Interviewer: The target is a bacterial OB-fold domain-containing protein: MADKQLVAAREGFNNLDMDDPRLLGSRCSACGTCYFPAQHLYCQNPDCDSEAFDAVELSNRGRIWSYTSAGYPPPAPYIVTTEPYEPFALAAVELAEEKMIVLGQLAAGVSVDDIRIGDEVELILDTLYEDDDKRYLVWKWQPLAAPASAEDRA

The starting minibinder is: QKKVTFTKEEFLEMEEMSEEEMIDFVEEKMPPSIPRYKDKEGREFDFKIIISLISLAFYLGAEEVEIYPPDNQ

The predicted pose of the binder on its target:
Amino acid sequence: MADKQLVAAREGFNNLDMDDPRLLGSRCSACGTCYFPAQHLYCQNPDCDSEAFDAVELSNRGRIWSYTSAGYPPPAPYIVTTEPYEPFALAAVELAEEKMIVLGQLAAGVSVDDIRIGDEVELILDTLYEDDDKRYLVWKWQPLAAPASAEDRA
Amino acid sequence: QKKVTFTKEEFLEMEEMSEEEMIDFVEEKMPPSIPRYKDKEGREFDFKIIISLISLAFYLGAEEVEIYPPDNQ
């Protein structure tokens, strides 16, 4: 079938490697503090004056630090969303090596009832949409393994 | 998992606040034992991360957001 060009739906946020997906960040050359989205202006570490940054690929595994369930009202007022139909979940994911938090949606089919604070997740790339020539990829976080039971008796 | 609810009206009020006022507002709604997140320099960023999560959800069109904050073990 036709091979469409893969592109990032948000330029500069993720690579295009479906087998080793990564977010694209920056790291202060002086103190090592990492940033996502990438920024090359000034280090926000109060003890650092550097304006020098390296481009880096961030860890593609992390743990859920916090998450939301975002309830949409029924269609009125329907303004920004193209699909008014499904609640979505957002996660703040801790990357242990970088000691940072990154945000992202949970993968399709993941219910907030099936996840817990501290669950391990992996980065995936998913097609947001495509046109005649290109597939536009976004990142999402997917739990690494279905727990033996997702039933939470608490 | 405990959850805290924010309404669109509350979010609109937050957009008129300073960063410091926003943090105080969110802190008052959260459970008192939220664990503190520290970056590699020891700075505490936990409420800023929570505010970012809430803001993104409302920016994406939510009218109400249920947030599950981190817990202390």

Where do they meet?

Designer: The binder's third helix covers a largely hydrophobic patch including target Trp65, Phe88, Leu90 and Leu103, while its second strand pairs with the target's backbone from Tyr67 to Gly71. All structures and binding effects here are predictions, not measurements. Each design modifies the best so far, the template.

Interviewer: Does E41Q/E64D/I67R gain or lose affinity?

Designer: It loses heavily in the prediction, with no reliable placement. Binder Glu41 originally hydrogen-bonds to target Asn45, Glu64 pairs with Gly71's backbone, and Ile67 rests on Thr68. Charge may suit that last contact poorly, but the swaps aren't separable.

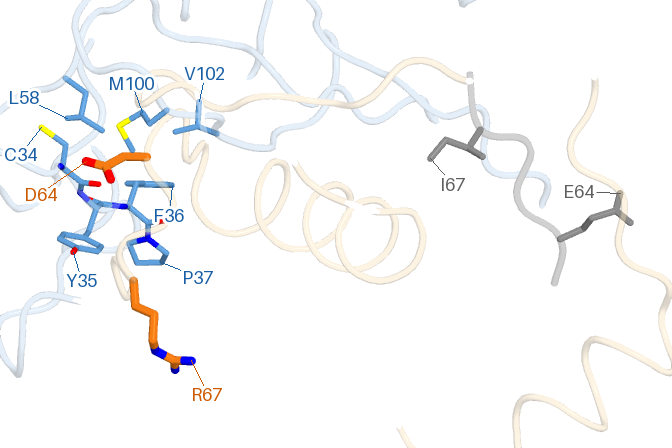
E64D/I67R overlaid on the starting pose near target Phe36, Pro37 and Met100, with old side chains gray, new ones orange and target residues blue. In every panel, a dashed line is a polar contact in that particular model; some don't hold up in repeat predictions, and the text doesn't count them.

Interviewer: With K8R, would binding get stronger?

Designer: Yes, in the model, and this becomes the template. Neither side chain holds the target, so the effect seems indirect. The binder shifts, bringing its Met30 onto target Leu103 and its Pro32 onto Phe36 and Pro37, while its Tyr37 leaves Trp65.

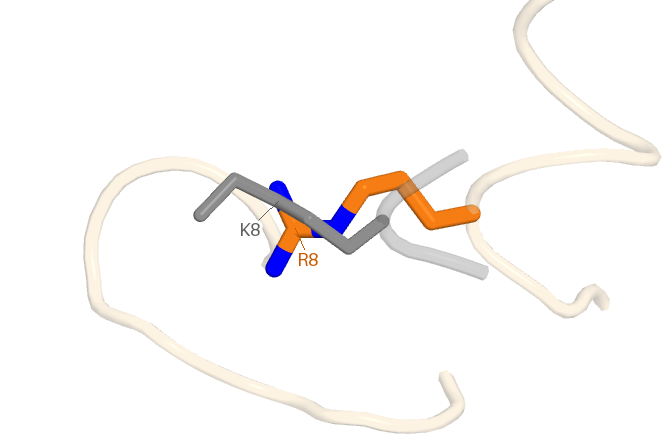
K8R, with no target residue nearby.

Interviewer: Would L53H/A57V/D71P hurt?

Designer: Yes, it's predicted to hurt badly, leaving no trustworthy pose. Binder Leu53 normally nestles among target Ser66, Thr68, Leu90, Ala91 and Leu103, where polar histidine may fit poorly. Ala57, which only grazes the target, and Asp71, which has no lasting contact, could also contribute.

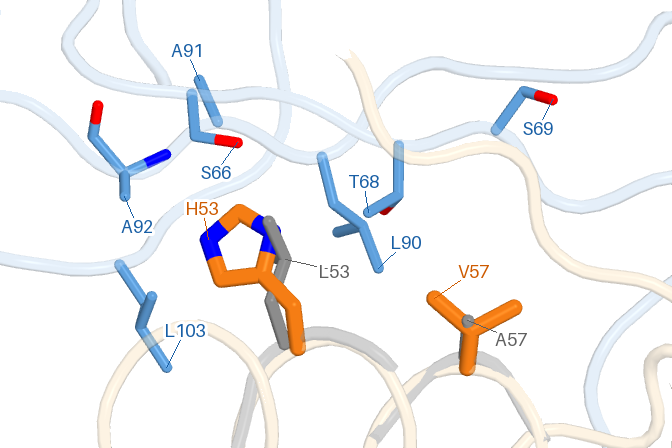
L53H/A57V beside target Thr68, Leu90 and Leu103.

Interviewer: Does L12E raise or lower affinity?

Designer: It lowers predicted affinity. Neither residue engages the target, but the binder moves and loses its new Met30 and Pro32 contacts. Why it moves is unclear.

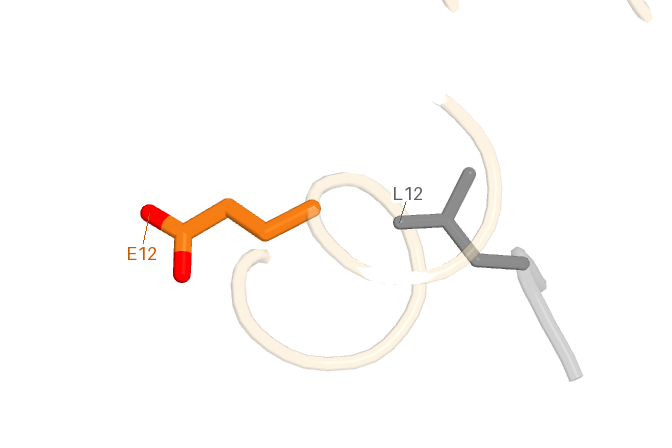
L12E overlaid on the variant's pose, with no target residue nearby.

Interviewer: Would D71L strengthen binding?

Designer: No, it should weaken it. Neither aspartate nor leucine makes a lasting contact, and binder Glu63 actually gains one with target Tyr72, so the contacts don't explain the loss.

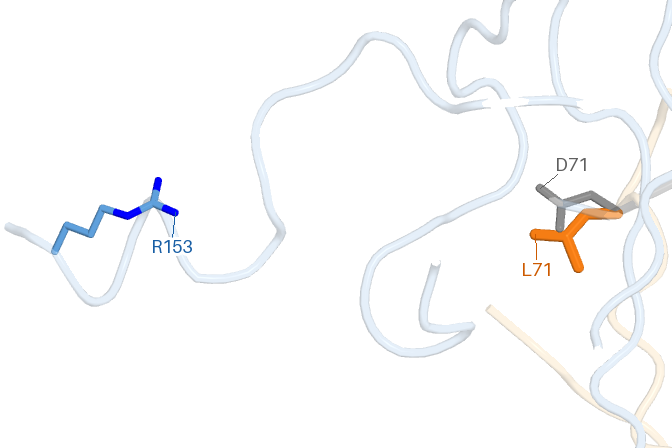
D71L near target Arg153.

Interviewer: Is Q1S/I49Y/E66D harmful?

Designer: Likely no real effect. Binder Ser1 loses glutamine's hydrogen bonds to target Tyr67 and Ile117. Tyr49 keeps Trp65 and Ile101 but drops Ala92, and the shorter Asp66 holds Ser69 only through the backbone. As the pose shifts, binder Tyr37 gains Trp65 and Glu94, perhaps compensating.

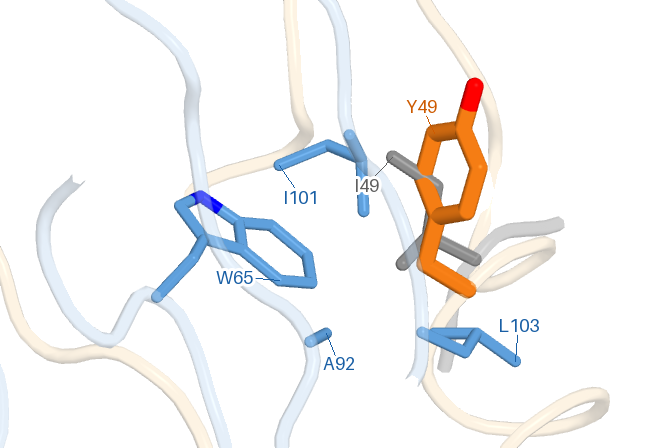
I49Y beside target Trp65, Ala92, Ile101 and Leu103.

Interviewer: Which way does L53W/E66L move affinity?

Designer: Far down, computationally, with no dependable pose. Tryptophan may be too bulky for binder Leu53's pocket, though Leu66 also lacks the polar side chain that glutamate offers target Ser69.

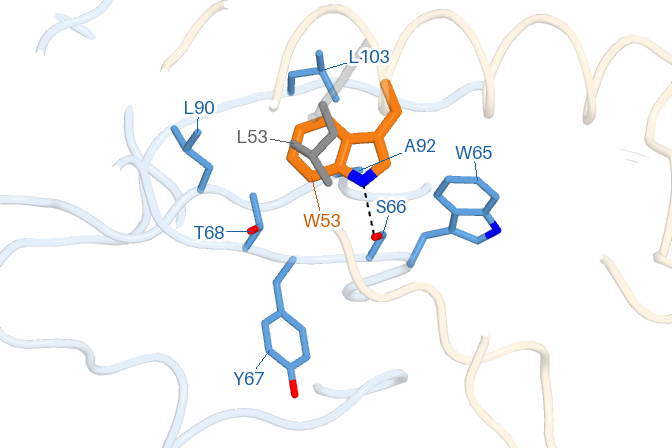
L53W among target Ser66, Thr68, Leu90 and Leu103.

Interviewer: Would the binder hold tighter with P32V/L56F?

Designer: No, it's expected to weaken. Binder Pro32 lies against target Phe36, Pro37 and Trp139 and bonds to Leu103's backbone. Valine keeps none of this in the shifted pose. Phe56 retains leucine's contact with target Leu90, but either swap could matter.

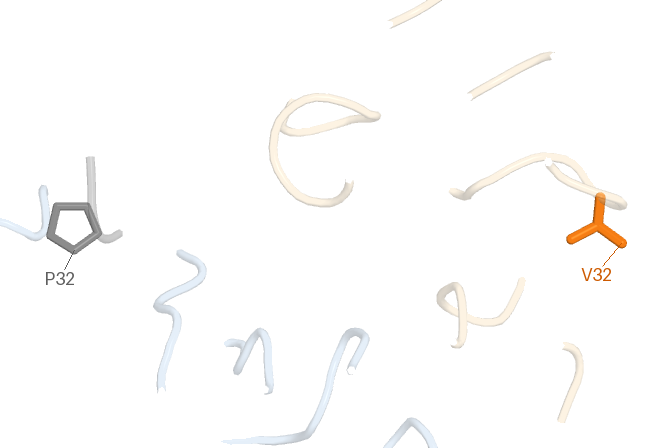
P32V overlaid on the variant's pose, with no target residue nearby.

Interviewer: Would D46E/L56F/D71R hurt?

Designer: Yes, the model says so. Binder Glu46 stays on target Trp65, Phe56 adds Leu103 to Leu90, and Arg71 brushes Ile117, but binder Arg36 and Tyr37 lose contacts. Both Phe56 designs fare worse, hinting at excess bulk without isolating it.

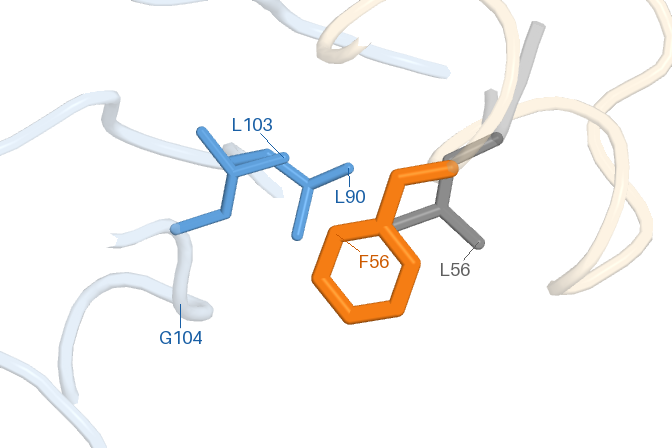
L56F beside target Leu90, Leu103 and Gly104.

Interviewer: Does G42E/I50L gain or lose affinity?

Designer: It gains predicted affinity and becomes the template. Binder position 42 stays off the target, and position 50 stays on target Trp65. Glutamate and leucine generally favor helices more than glycine and isoleucine, so a steadier helix may outweigh losing the Met30 and Pro32 contacts.

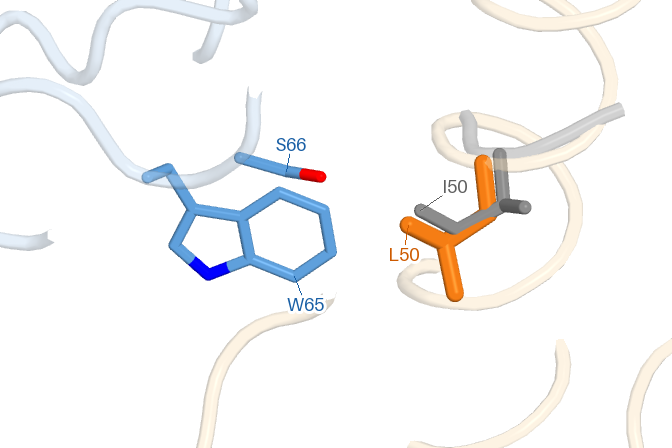
I50L beside target Trp65 and Ser66.

Interviewer: With P70Q, would binding improve?

Designer: No, it should weaken sharply. Binder Pro70 sits against target Trp65, whereas glutamine only skims Trp65 and Ile117. Proline's rigid ring probably suits the flat aromatic face better than a flexible, polar chain does.

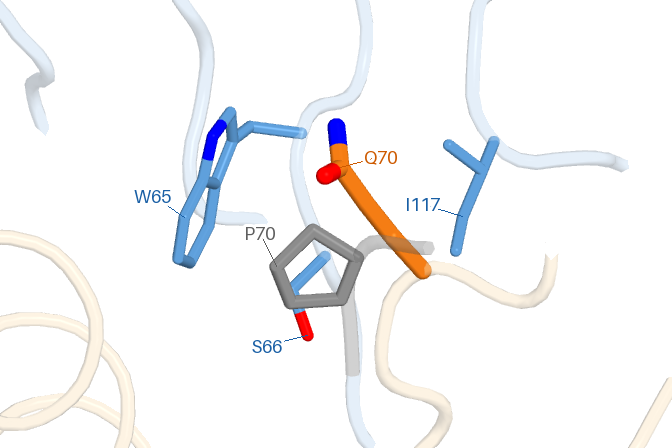
P70Q near target Trp65, Ser66 and Ile117.

Interviewer: Would E41T/E63D do any damage?

Designer: Likely no real effect. Binder position 41 is now off the target with either residue. Position 63 trades contact with target Tyr72 for a backbone bond to Gly71, apparently an even exchange.

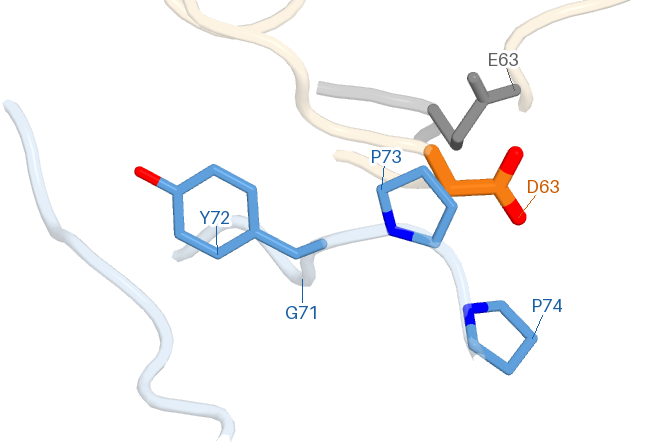
E63D beside target Gly71, Tyr72, Pro73 and Pro74.

Interviewer: Does affinity rise or fall with S33E/L60R/I67L?

Designer: It rises in the prediction, so these swaps carry forward. Binder Arg60 gives up leucine's contact with target Leu90 but keeps Phe88 and hydrogen-bonds to Gln105. Arginine's long stem and polar tip plausibly suit this edge of the patch. Leu67 stays on target Thr68 and position 33 stays clear, though credit belongs to the set.

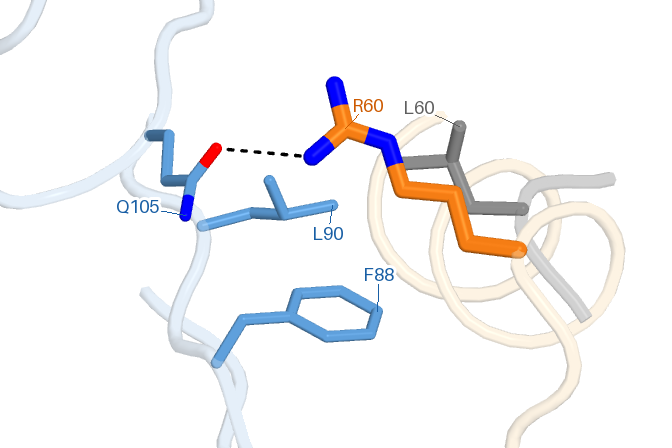
L60R beside target Phe88, Leu90 and Gln105.

Interviewer: Would I34M/E64K tighten binding?

Designer: No, it should stay about the same. Binder position 34 remains off the target. Lys64 loses glutamate's backbone bond to target Gly71, suggesting that bond is dispensable.

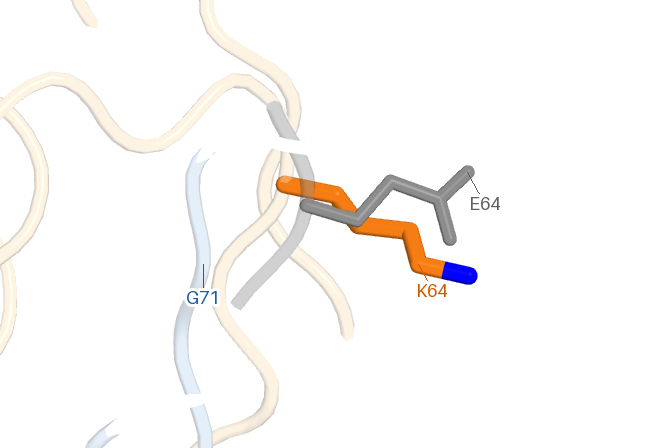
E64K beside target Gly71.

Interviewer: Does A57S/A62M/L67F hurt?

Designer: Little change is expected. Binder Ser57 trades alanine's contact with target Phe88 for a hydrogen bond to Thr68. Met62 reaches beyond Ala70 to Ser69 and Phe88, and Phe67 stays on Thr68. Extra contacts needn't bring a gain.

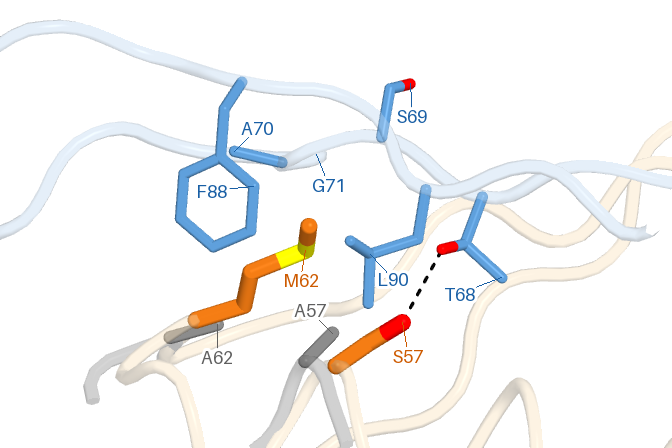
A57S/A62M near target Thr68, Ala70 and Phe88.

Interviewer: Does V65I/L67Y gain or lose affinity?

Designer: It's predicted to lose a great deal. Both residues keep target Thr68, with Ile65 adding Ala70 and Tyr67 adding Ser66. However, binder Leu50 leaves Trp65, Ala62 leaves Ala70, and Glu64 loses Gly71. Phenylalanine is tolerated at 67 in the previous design, so the hydroxyl or the larger Ile65 may crowd the interface.

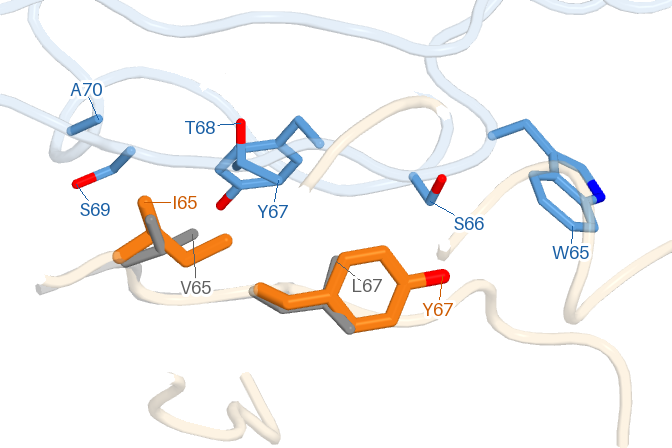
V65I/L67Y along the target strand from Trp65 to Ala70.

Interviewer: Would L12E strengthen the current template?

Designer: No, modelled binding stays about the same. Glutamate again finds no partner, while binder Ala57 and Ala62 slip off target Phe88 and Ala70. Its earlier penalty apparently depends on the template.

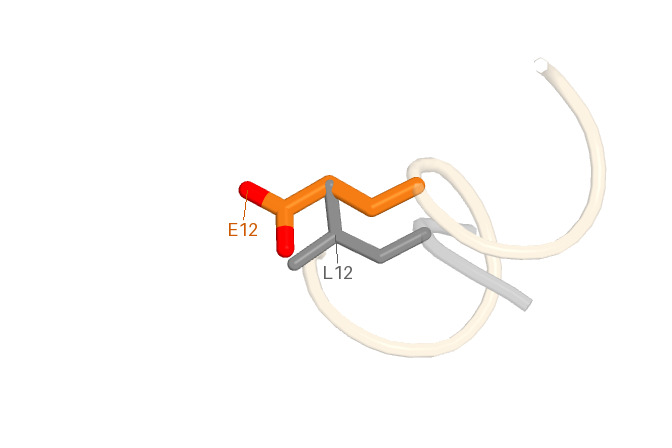
L12E, with no target residue nearby.

Interviewer: Would L12E/F45R/E63G hurt?

Designer: No, it should help, and it becomes the template. Binder Glu12 now hydrogen-bonds to target Tyr78, and Arg8 settles against Pro74 and Tyr78. Gly63 replaces glutamate's contacts along Gly71 to Pro73 with a backbone bond to Tyr72, perhaps through added flexibility. Position 45 stays clear of the target. Since L12E alone is neutral here, the gain seems to need at least one companion swap.

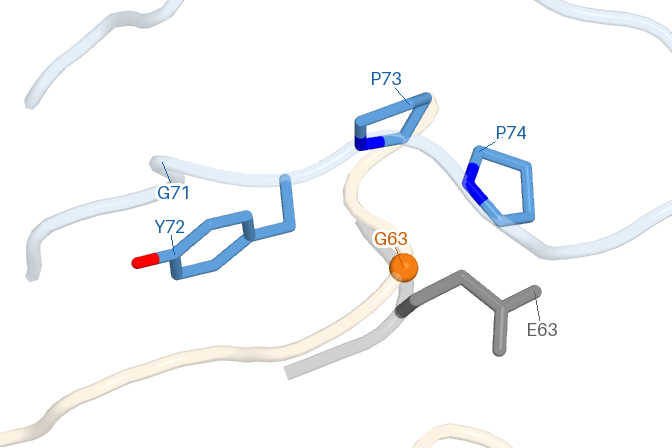
E63G beside target Gly71, Tyr72, Pro73 and Pro74.

Interviewer: Which way does affinity go with L53K/L67T/P70L?

Designer: Steeply down in the model, with no credible placement. Lysine would bury a charge in binder Leu53's pocket, and Leu70 removes the proline ring from target Trp65. Threonine replaces a leucine that only brushes target Ser66 to Thr68. The first two look likelier causes, though neither is isolated.

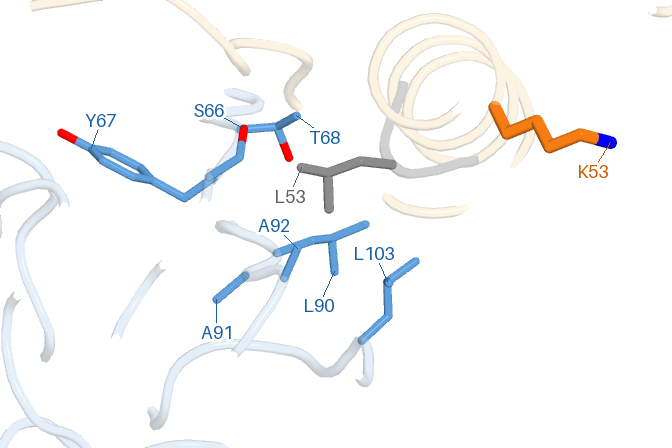
L53K overlaid on the template's pose among target Thr68, Leu90 and Leu103.

Interviewer: Which design is best overall?

Designer: The one carrying K8R/L12E/S33E/G42E/F45R/I50L/L60R/E63G/I67L. It has a confidently modelled interface and is predicted to bind far better than the start: QKKVTFTREEFEEMEEMSEEEMIDFVEEKMPPEIPRYKDKEERERDFKILISLISLAFYRGAGEVELYPPDNQ

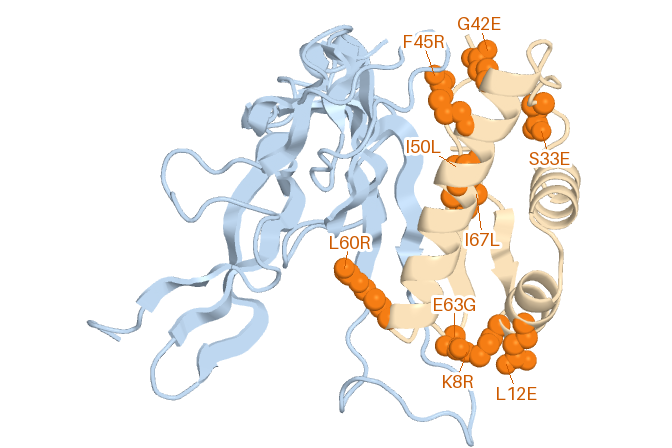
The final complex, target pale blue and binder pale orange, with side chains changed from the start as orange spheres.

Interviewer: What does this target want from a binder?

Designer: The predictions favor a hydrophobic helix face beside a paired strand. Binder Leu53 fills the central pocket, Leu56 covers target Leu90, and Ile49, Leu50 and Pro70 gather around Trp65. Binder Glu66 and Tyr68 pair through their backbones with target Ser69 and Tyr67, while Val65 rests on Thr68.

At the edges, they favor long side chains with polar tips, with binder Arg60 reaching target Gln105 and Arg8 and Glu12 meeting Tyr78, alongside glycine at binder position 63.

They argue against replacing Pro70, especially with glutamine. Less certainly, because those swaps come in groups, they disfavor polar, charged or bulky residues at 53, phenylalanine at 56, and pairing Ile65 with Tyr67.